# Replacements in a minibinder against NrdH-redoxin

The target was NrdH-redoxin from Micrococcales.

Target sequence: MWSGRRGRHTSWARAQELLGSGHAVVLWKPGCFYCERLMLQIGKDARVTWVNVWRDDAAQTRVRALNGGDELTPTVLIGEEALRNPSARELRNRLGSAEPGRAERPAQS

Starting binder sequence: QRLVDLSDEELWEYLMYHNFRILEEAFERFVEKNKNRPPLRIEDMPAVLSTMTKEEWKDFMKEAREVLKEQQ

Here is the predicted structure of the unmutated complex.
Amino acid sequence: MWSGRRGRHTSWARAQELLGSGHAVVLWKPGCFYCERLMLQIGKDARVTWVNVWRDDAAQTRVRALNGGDELTPTVLIGEEALRNPSARELRNRLGSAEPGRAERPAQS
Amino acid sequence: QRLVDLSDEELWEYLMYHNFRILEEAFERFVEKNKNRPPLRIEDMPAVLSTMTKEEWKDFMKEAREVLKEQQ
């Protein structure tokens, strides 16, 4: 019916809460060819969350801090790593390594 | 309907499909004015856009608008 952005899109503040659970957070921006390609290739993966750095000041500050002042996108945060312009294959591989089918604990901090 | 009235994102999209040479010229002008970037070829444009700040994007589109005016 409509062609919306694929996947889960949130604020930086909300996405930050997901990082400790094997989630990946993708910092992206409109007009970035690599971001659009990654979003199509990753699709609706429940462990991937997207934050538009041109619509979230904290995300913009974060992506610039991670990249020496540049707004390099896509920048993907997973665990304690930041991946710059990863392929979908690379991102899926990291998601599989970070959480290979194990259930999460019920109580979280 | 006039190209000058389009937003930067709308104009970029129009030029991508209907007059890519304007974007090529704008990219060359933008890179030349940004002396902190190495000499870059047009095939580097997606990579440059990947790192571009919102402010740099506005400067790039300003160059595109100048090139467009010169064709009038």
């Amino acid at each position: 019916m409509w062609s919306g952005r694929r996947g889960r899109h949130t604020s930086w503040a909300r996405a930050q809460e997901l990082l400790g659970s094997g989630h990946a957070v993708v910092l992206w921006k409109p007009g970035c060819f690599y971001c659009e390609r990654l979003m199509l290739q990753i699709g609706k993966d429940a462990r991937v969350t997207w934050v538009n750095v041109w619509r979230d000041d904290a995300a913009q500050t974060r992506v610039r801090a991670l990249n020496g002042g540049d707004e390099l996108t896509p920048t993907v945060l997973i665990g304690e790593e930041a991946l710059r312009n990863p392929s979908a294959r690379e991102l899926r591989n990291r998601l599989g390594s970070a959480e290979p089918g194990r259930a999460e604990r019920p109580a979280q901090s | 309907q006039r190209l000058v009235d389009l937003s930067d994102e709308e104009l970029w999209e129009y030029l991508m499909y209907h007059n890519f040479r304007i974007l090529e010229e704008a990219f060359e002008r933008f890179v030349e004015k940004n002396k902190n970037r190495p000499p870059l070829r047009i095939e580097d444009m997606p990579a440059v856009l990947s790192t571009m700040t919102k402010e740099e994007w506005k400067d790039f589109m300003k160059e595109a608008r100048e090139v467009l005016k010169e064709q009038q």

All structures and effects on binding described here came from computation, and none was measured in an experiment.

## Met52Ala

Binder Met52, in a loop, hydrogen-bonded through its backbone to target Lys29. With alanine there, predicted binding was essentially unchanged, and the starting design remained the reference, the best design so far. The bond persisted, as suits a contact that needs no side chain.

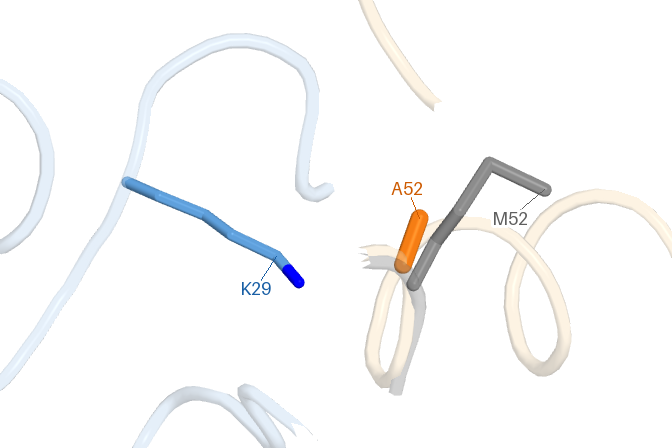
Met52Ala beside target Lys29, with the old side chain gray, the new one orange and the target's residues blue. Dashes in these pictures mark polar contacts in a single prediction; the description keeps to bonds found in a majority of the models.

## Trp12Phe/Pro46Glu/Thr53Val

Binder Trp12 in helix 1 lay against target Phe33, Pro46 in helix 3 against target Phe33 and Tyr34, and loop residue Thr53 against target Glu71. Replacing all three left predicted binding about the same, and the mutant was set aside. Phe12 met target Gly31, Glu46 kept both aromatic partners, and Val53 only grazed the target. Binder Met16 gained contact with target Glu36 while some hydrogen bonds disappeared, so gains and losses may have cancelled.

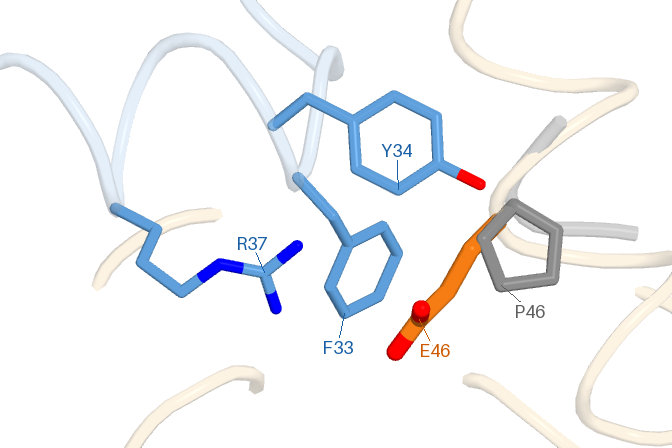
Pro46Glu with target Phe33, Tyr34 and Arg37.

## Trp12Met

This mutant exchanged binder Trp12, a partner of target Phe33, for flexible methionine. Predicted binding hardly moved, and the reference stayed. Binder Met12 and Met16 both touched target Gly31, suggesting that another hydrophobic arrangement could substitute for the large ring.

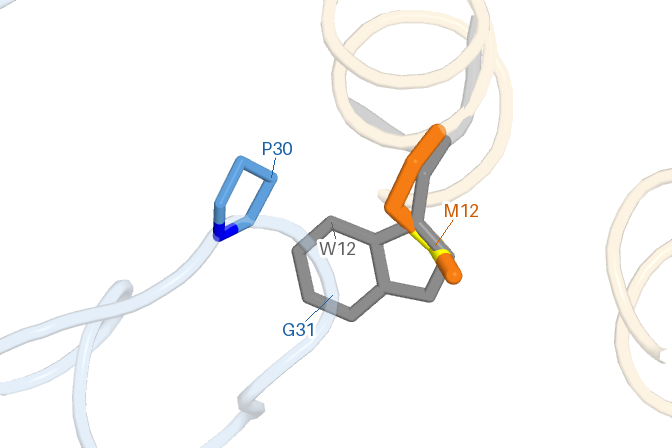
Trp12Met near target Pro30 and Gly31, with the old binder laid onto the new pose.

## Glu9Lys

Binder Glu9, in helix 1, only brushed target Pro30. Reversing its charge reduced predicted binding, so glutamate was retained. The mutant could not be placed reliably on the target, leaving no contacts to explain the loss.

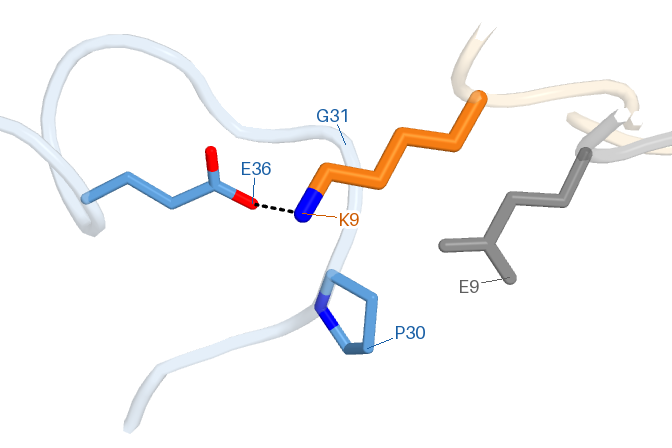
Glu9Lys with target Pro30, Gly31 and Glu36.

## Thr51Arg

In helix 3, binder Thr51 rested on target Asp70 and Leu72 and shared a backbone-to-backbone hydrogen bond with target Glu71. The arginine mutant was expected to be a stronger binder and became the reference. Arg51 kept the Leu72 contact and formed a salt bridge with Asp70, though the backbone bond was gone. Its longer reach, its charge or both may have suited this acidic target loop.

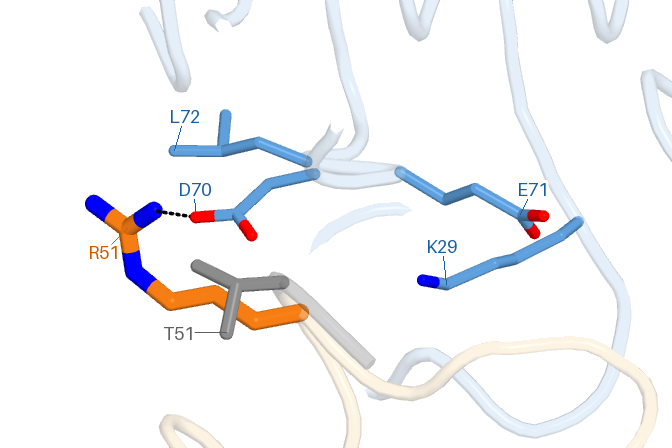
Thr51Arg with target Lys29, Asp70, Glu71 and Leu72.

## Glu9Ile/Phe20Tyr/Met52Phe

In the new reference, binder Glu9 touched target Pro30 and formed a salt bridge with target Arg55. Binder Phe20 in helix 2 contacted target Phe33, and the Met52 backbone bonded to target Lys29. The triple replacement made no appreciable difference to predicted binding and was not kept. Ile9 retained only the Pro30 contact, Tyr20 had no stable partner, and Phe52 preserved the backbone bond. The lost contacts therefore seemed dispensable here.

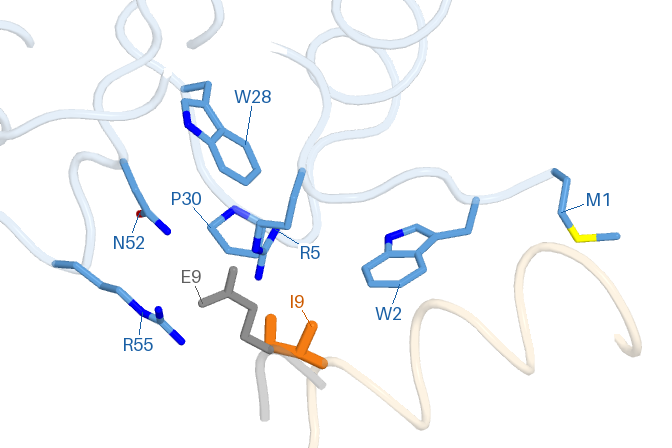
Glu9Ile among target residues including Arg5, Trp28, Pro30 and Arg55.

## Glu9Ser/Met45Leu/Ser50Lys

Binder Glu9, next to target Pro30 and Arg55, was replaced along with two helix 3 residues. Met45 touched target Phe33, while Ser50 sat against target Tyr34 and hydrogen-bonded to target Lys29 and Thr73. Predicted binding was greatly reduced, and the reference stood. No dependable pose emerged. Lysine may have been too long for the serine's site, but its effect could not be separated from the others.

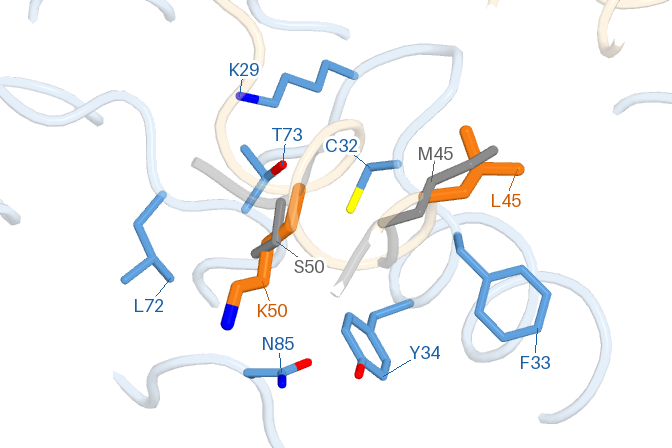
Ser50Lys and Met45Leu with target residues including Lys29, Phe33, Tyr34 and Thr73.

## Glu13Arg/Met52Ala/Trp57Phe

Binder Glu13 in helix 1 lay against target Trp2, Met52 made its backbone bond to target Lys29, and Trp57 in helix 4 leaned on target Trp54. Together, the replacements greatly improved predicted binding, and all three entered the reference.

Arg13 touched target Gly4 and formed a salt bridge with target Glu36. Ala52 kept the backbone bond, and Phe57 contacted target Gly31 as well as Trp54. Nearby, binder Trp12 reached target Cys32, while binder Met16 touched target Glu36 and binder Tyr17 hydrogen-bonded to it. Exchanging a negative charge for a positive one near Glu36 plausibly helped, although this mutant alone could not apportion the gain.

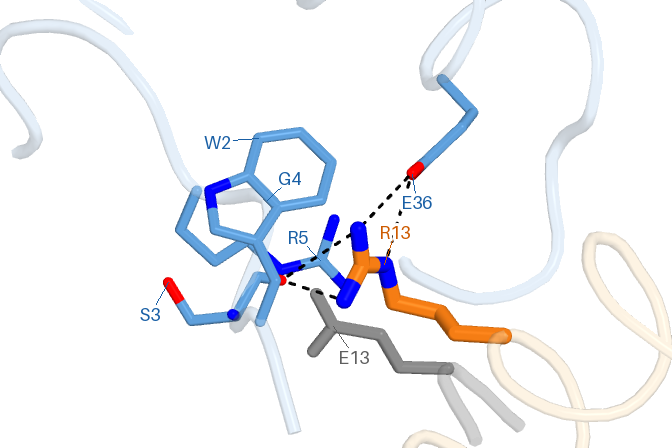
Glu13Arg with target Trp2, Ser3, Gly4, Arg5 and Glu36.

## Phe57Glu

The ring of binder Phe57, against target Gly31 and Trp54, gave way to a carboxylate. This was expected to be a weaker binder, and Phe57 stayed. Glu57 reached the same partners, and hydrogen bonds along helix 3 rearranged. A charged group was probably a poorer match for the target's tryptophan than an aromatic ring.

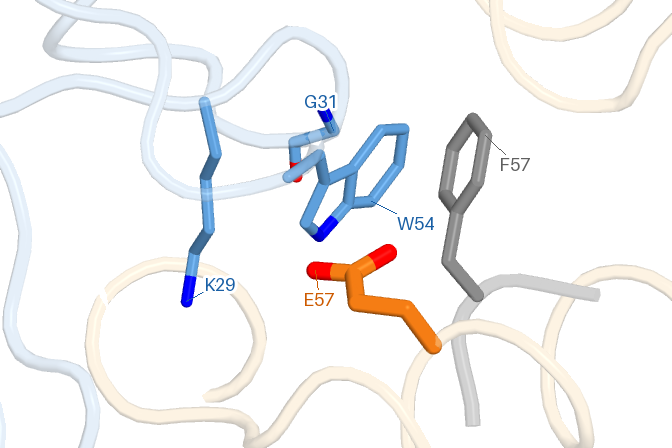
Phe57Glu with target Lys29, Gly31 and Trp54.

## Arg13Tyr

Binder Arg13 contacted target Gly4 and paired with target Glu36. Tyrosine in its place reduced predicted binding and was not adopted. Tyr13 rested on target Trp2 instead, an aromatic contact that apparently did not make up for the salt bridge.

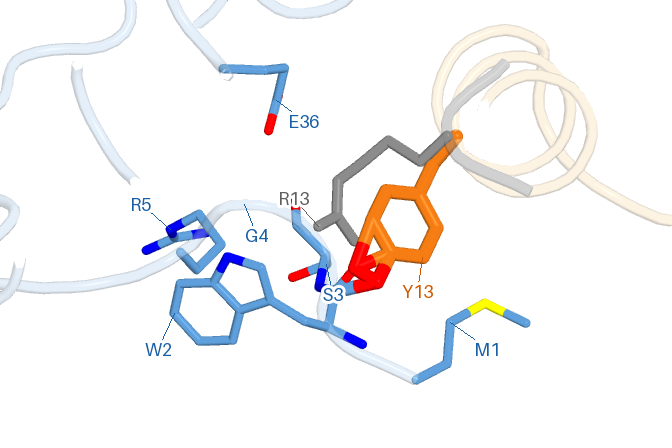
Arg13Tyr with target residues including Trp2, Gly4 and Glu36.

## Arg13Glu

Binder Arg13, the partner of target Gly4 and Glu36, was next returned to the original glutamate. Predicted binding fell sharply, so arginine remained. Glu13 touched target Trp2 and put a negative charge near target Glu36, which also lost its hydrogen bond to binder Tyr17. The order of arginine, then neutral tyrosine, then glutamate suggested that charge mattered at this position.

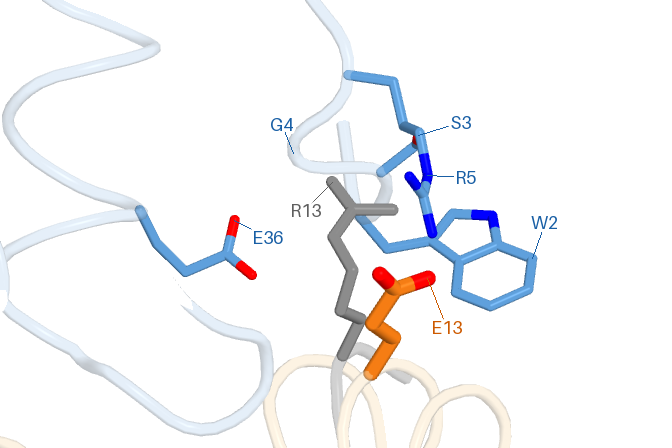
Arg13Glu with target Trp2, Ser3, Gly4, Arg5 and Glu36.

## Leu49Tyr

Binder Leu49, in helix 3, sat against target Phe33. Predicted binding improved with tyrosine, and this mutant became the reference. Tyr49 spanned target Gly31 and Phe33, and neighbouring binder Ser50 gained a hydrogen bond to the backbone of target Thr73. Glycine leaves its backbone exposed, and the broad ring probably covered that surface better than leucine had.

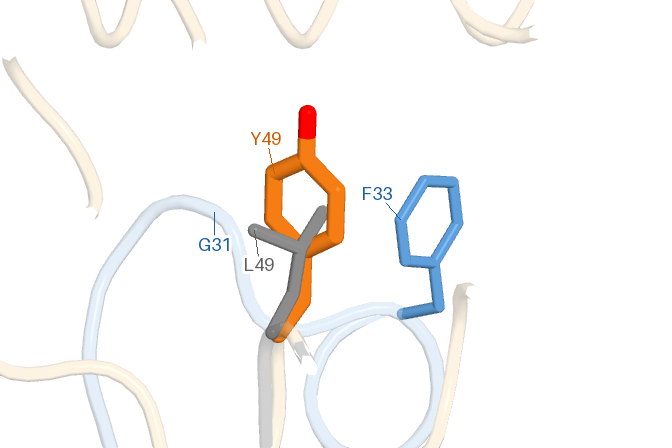
Leu49Tyr with target Gly31 and Phe33.

## Glu9Met/Arg51Met/Phe57Tyr

Binder Glu9 now formed a salt bridge with target Arg5 and touched target Pro30. Binder Arg51 engaged target Asp70 and Leu72, and Phe57 lay on target Gly31 and Trp54. The mutant was expected to be a much weaker binder and was dropped.

The binder shifted on the target. Met9 touched target Pro30 and Gly31, Met51 stayed against Asp70 and Leu72, and both salt bridges were gone. Tyr57 kept only Trp54, while binder Trp12 lost target Cys32, Phe33 and Glu36. New contacts from binder Tyr49 to target Lys29 and Pro30 apparently did not compensate, and no single replacement could be blamed.

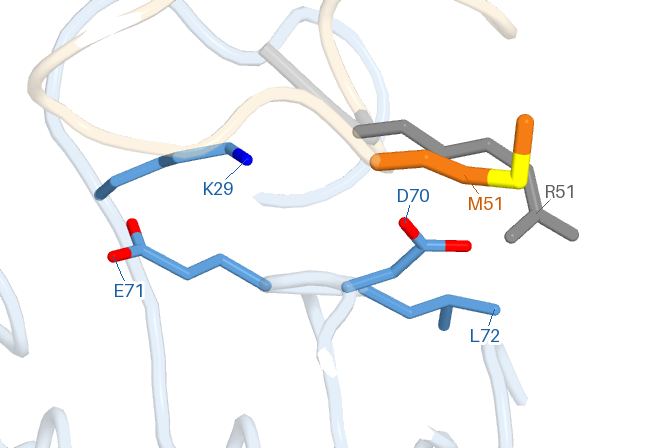
Arg51Met with target Lys29, Asp70, Glu71 and Leu72.

## Glu9Tyr

Here binder Glu9, in contact with target Arg5 and Pro30, was replaced alone. Predicted binding stayed about level, and the reference was retained. Tyr9 lay against target Trp28 and Pro30 and hydrogen-bonded to the backbone of target Gly4, perhaps an even trade for the salt bridge.

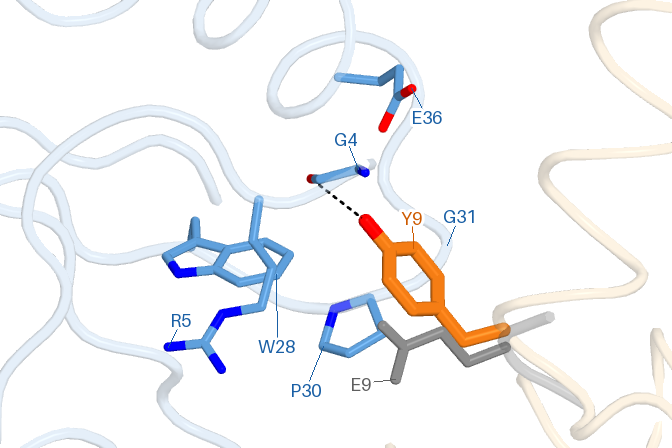
Glu9Tyr with target residues including Gly4, Arg5, Trp28 and Pro30.

## Arg51Tyr

Binder Arg51 formed a salt bridge with target Asp70 and touched target Leu72. Tyrosine left predicted binding essentially unchanged, so arginine was kept. Tyr51 contacted both residues without a charge, while binder Ser50 lost its contact with target Tyr34 and a bond to target Thr73. Arginine's earlier advantage over threonine may thus have owed more to size than to charge.

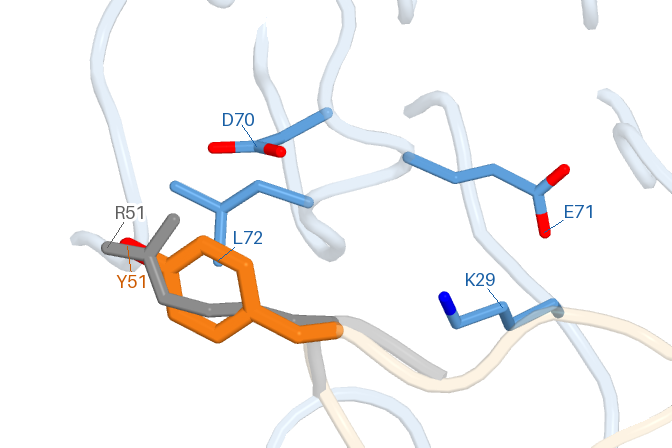
Arg51Tyr with target Lys29, Asp70, Glu71 and Leu72.

## Ser7Glu/Arg13Glu/Tyr49Leu

Binder Ser7, in a loop, had no lasting target contact. Arg13 reached target Ser3, Arg5 and Glu36, and Tyr49 covered target Gly31 and Phe33. A large reduction in predicted binding followed, and the mutant was discarded. Both new glutamates merely skimmed the target, Leu49 kept only Phe33, and binder Glu9 and Trp12 lost contacts too. The reversions at 13 and 49 probably accounted for much of this, since each residue had been less favorable in a single comparison.

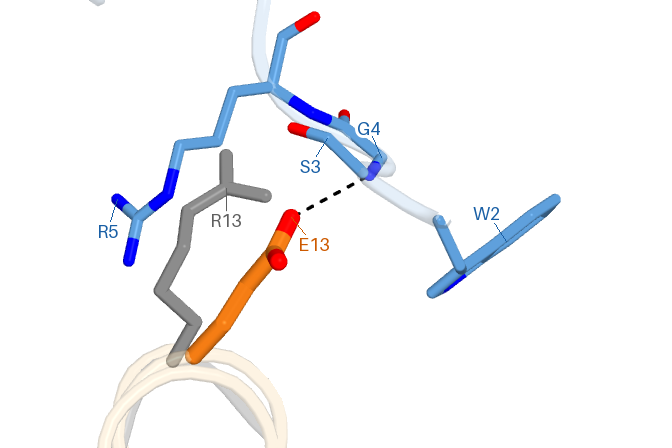
Arg13Glu near target Trp2, Ser3, Gly4 and Arg5, with the old binder laid onto the new pose.

## Leu40Pro

Binder Leu40 sat in a loop and had no consistent partner on the target. With proline, predicted binding was greatly reduced, and leucine stayed. Pro40 had no partner either, and the only contact lost was a hydrogen bond from binder Ser50 to target Thr73. The contacts explained little, though proline's restricted backbone may have disturbed the loop leading into helix 3.

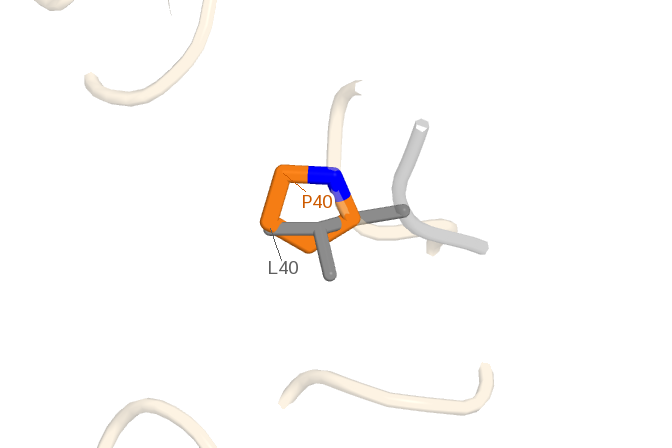
Leu40Pro, with no target residue near enough to be drawn.

## Glu9Tyr/Tyr49Ile/Ser50Asn

Binder Glu9 contacted target Arg5 and Pro30, Tyr49 covered target Gly31 and Phe33, and Ser50 engaged target Lys29, Tyr34 and Thr73. This combination was expected to be a far weaker binder and was not carried forward. Tyr9 touched target Trp28 and Pro30, and Ile49 reached only Phe33. Asn50 gained target Cys32 and a bond to the Phe33 backbone but lost its bonds to Thr73. Because Glu9Tyr alone had been neutral, the loss probably arose at position 49, 50 or both.

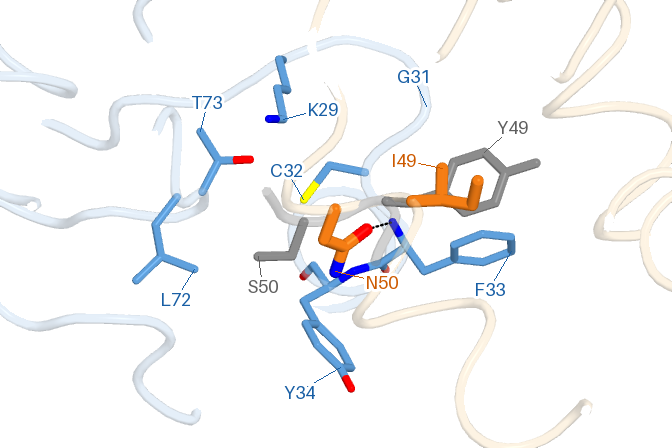
Ser50Asn and Tyr49Ile with target residues including Gly31, Cys32, Phe33, Tyr34 and Thr73.

## Glu13Arg/Leu49Tyr/Thr51Arg/Met52Ala/Trp57Phe

The best design overall carried these five replacements and was expected to be a much stronger binder than the start, with a confidently modelled interface.

Final binder sequence: QRLVDLSDEELWRYLMYHNFRILEEAFERFVEKNKNRPPLRIEDMPAVYSRATKEEFKDFMKEAREVLKEQQ

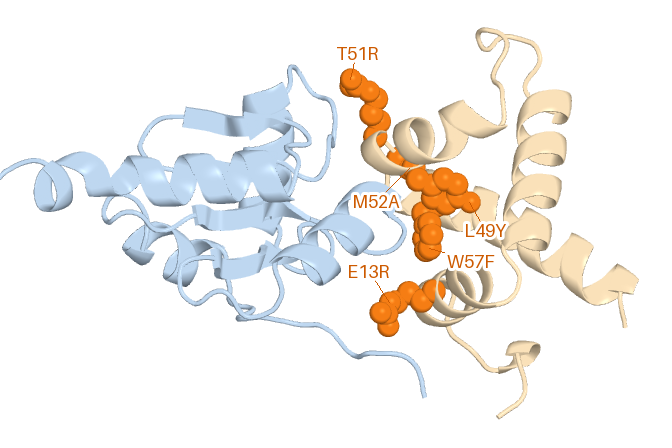
The final complex, with the target pale blue, the binder pale orange and the side chains that differ from the start as orange spheres.

The predictions favored a hydrophobic surface around target Phe33, supplied by binder Trp12, Met16, Phe20, Leu23, Met45, Pro46 and Tyr49. Tyrosine was preferred to leucine at 49, where it also covered target Gly31. Around this core they favored arginine at binder position 13 facing target Glu36, phenylalanine at 57 against target Gly31 and Trp54, and a large residue, arginine or tyrosine, at 51 over target Asp70 and Leu72. Small, hydrogen-bonding Ser50 seemed worth keeping beside target Thr73, although it was only replaced in combinations.

Binder position 52, which bonded through its backbone, tolerated both small and large side chains. Position 12 accepted other hydrophobic residues, and 9 accepted tyrosine. The predictions disfavored glutamate at 13 or 57, tyrosine at 13, lysine at 9, proline at 40 and, less certainly, larger side chains at 50.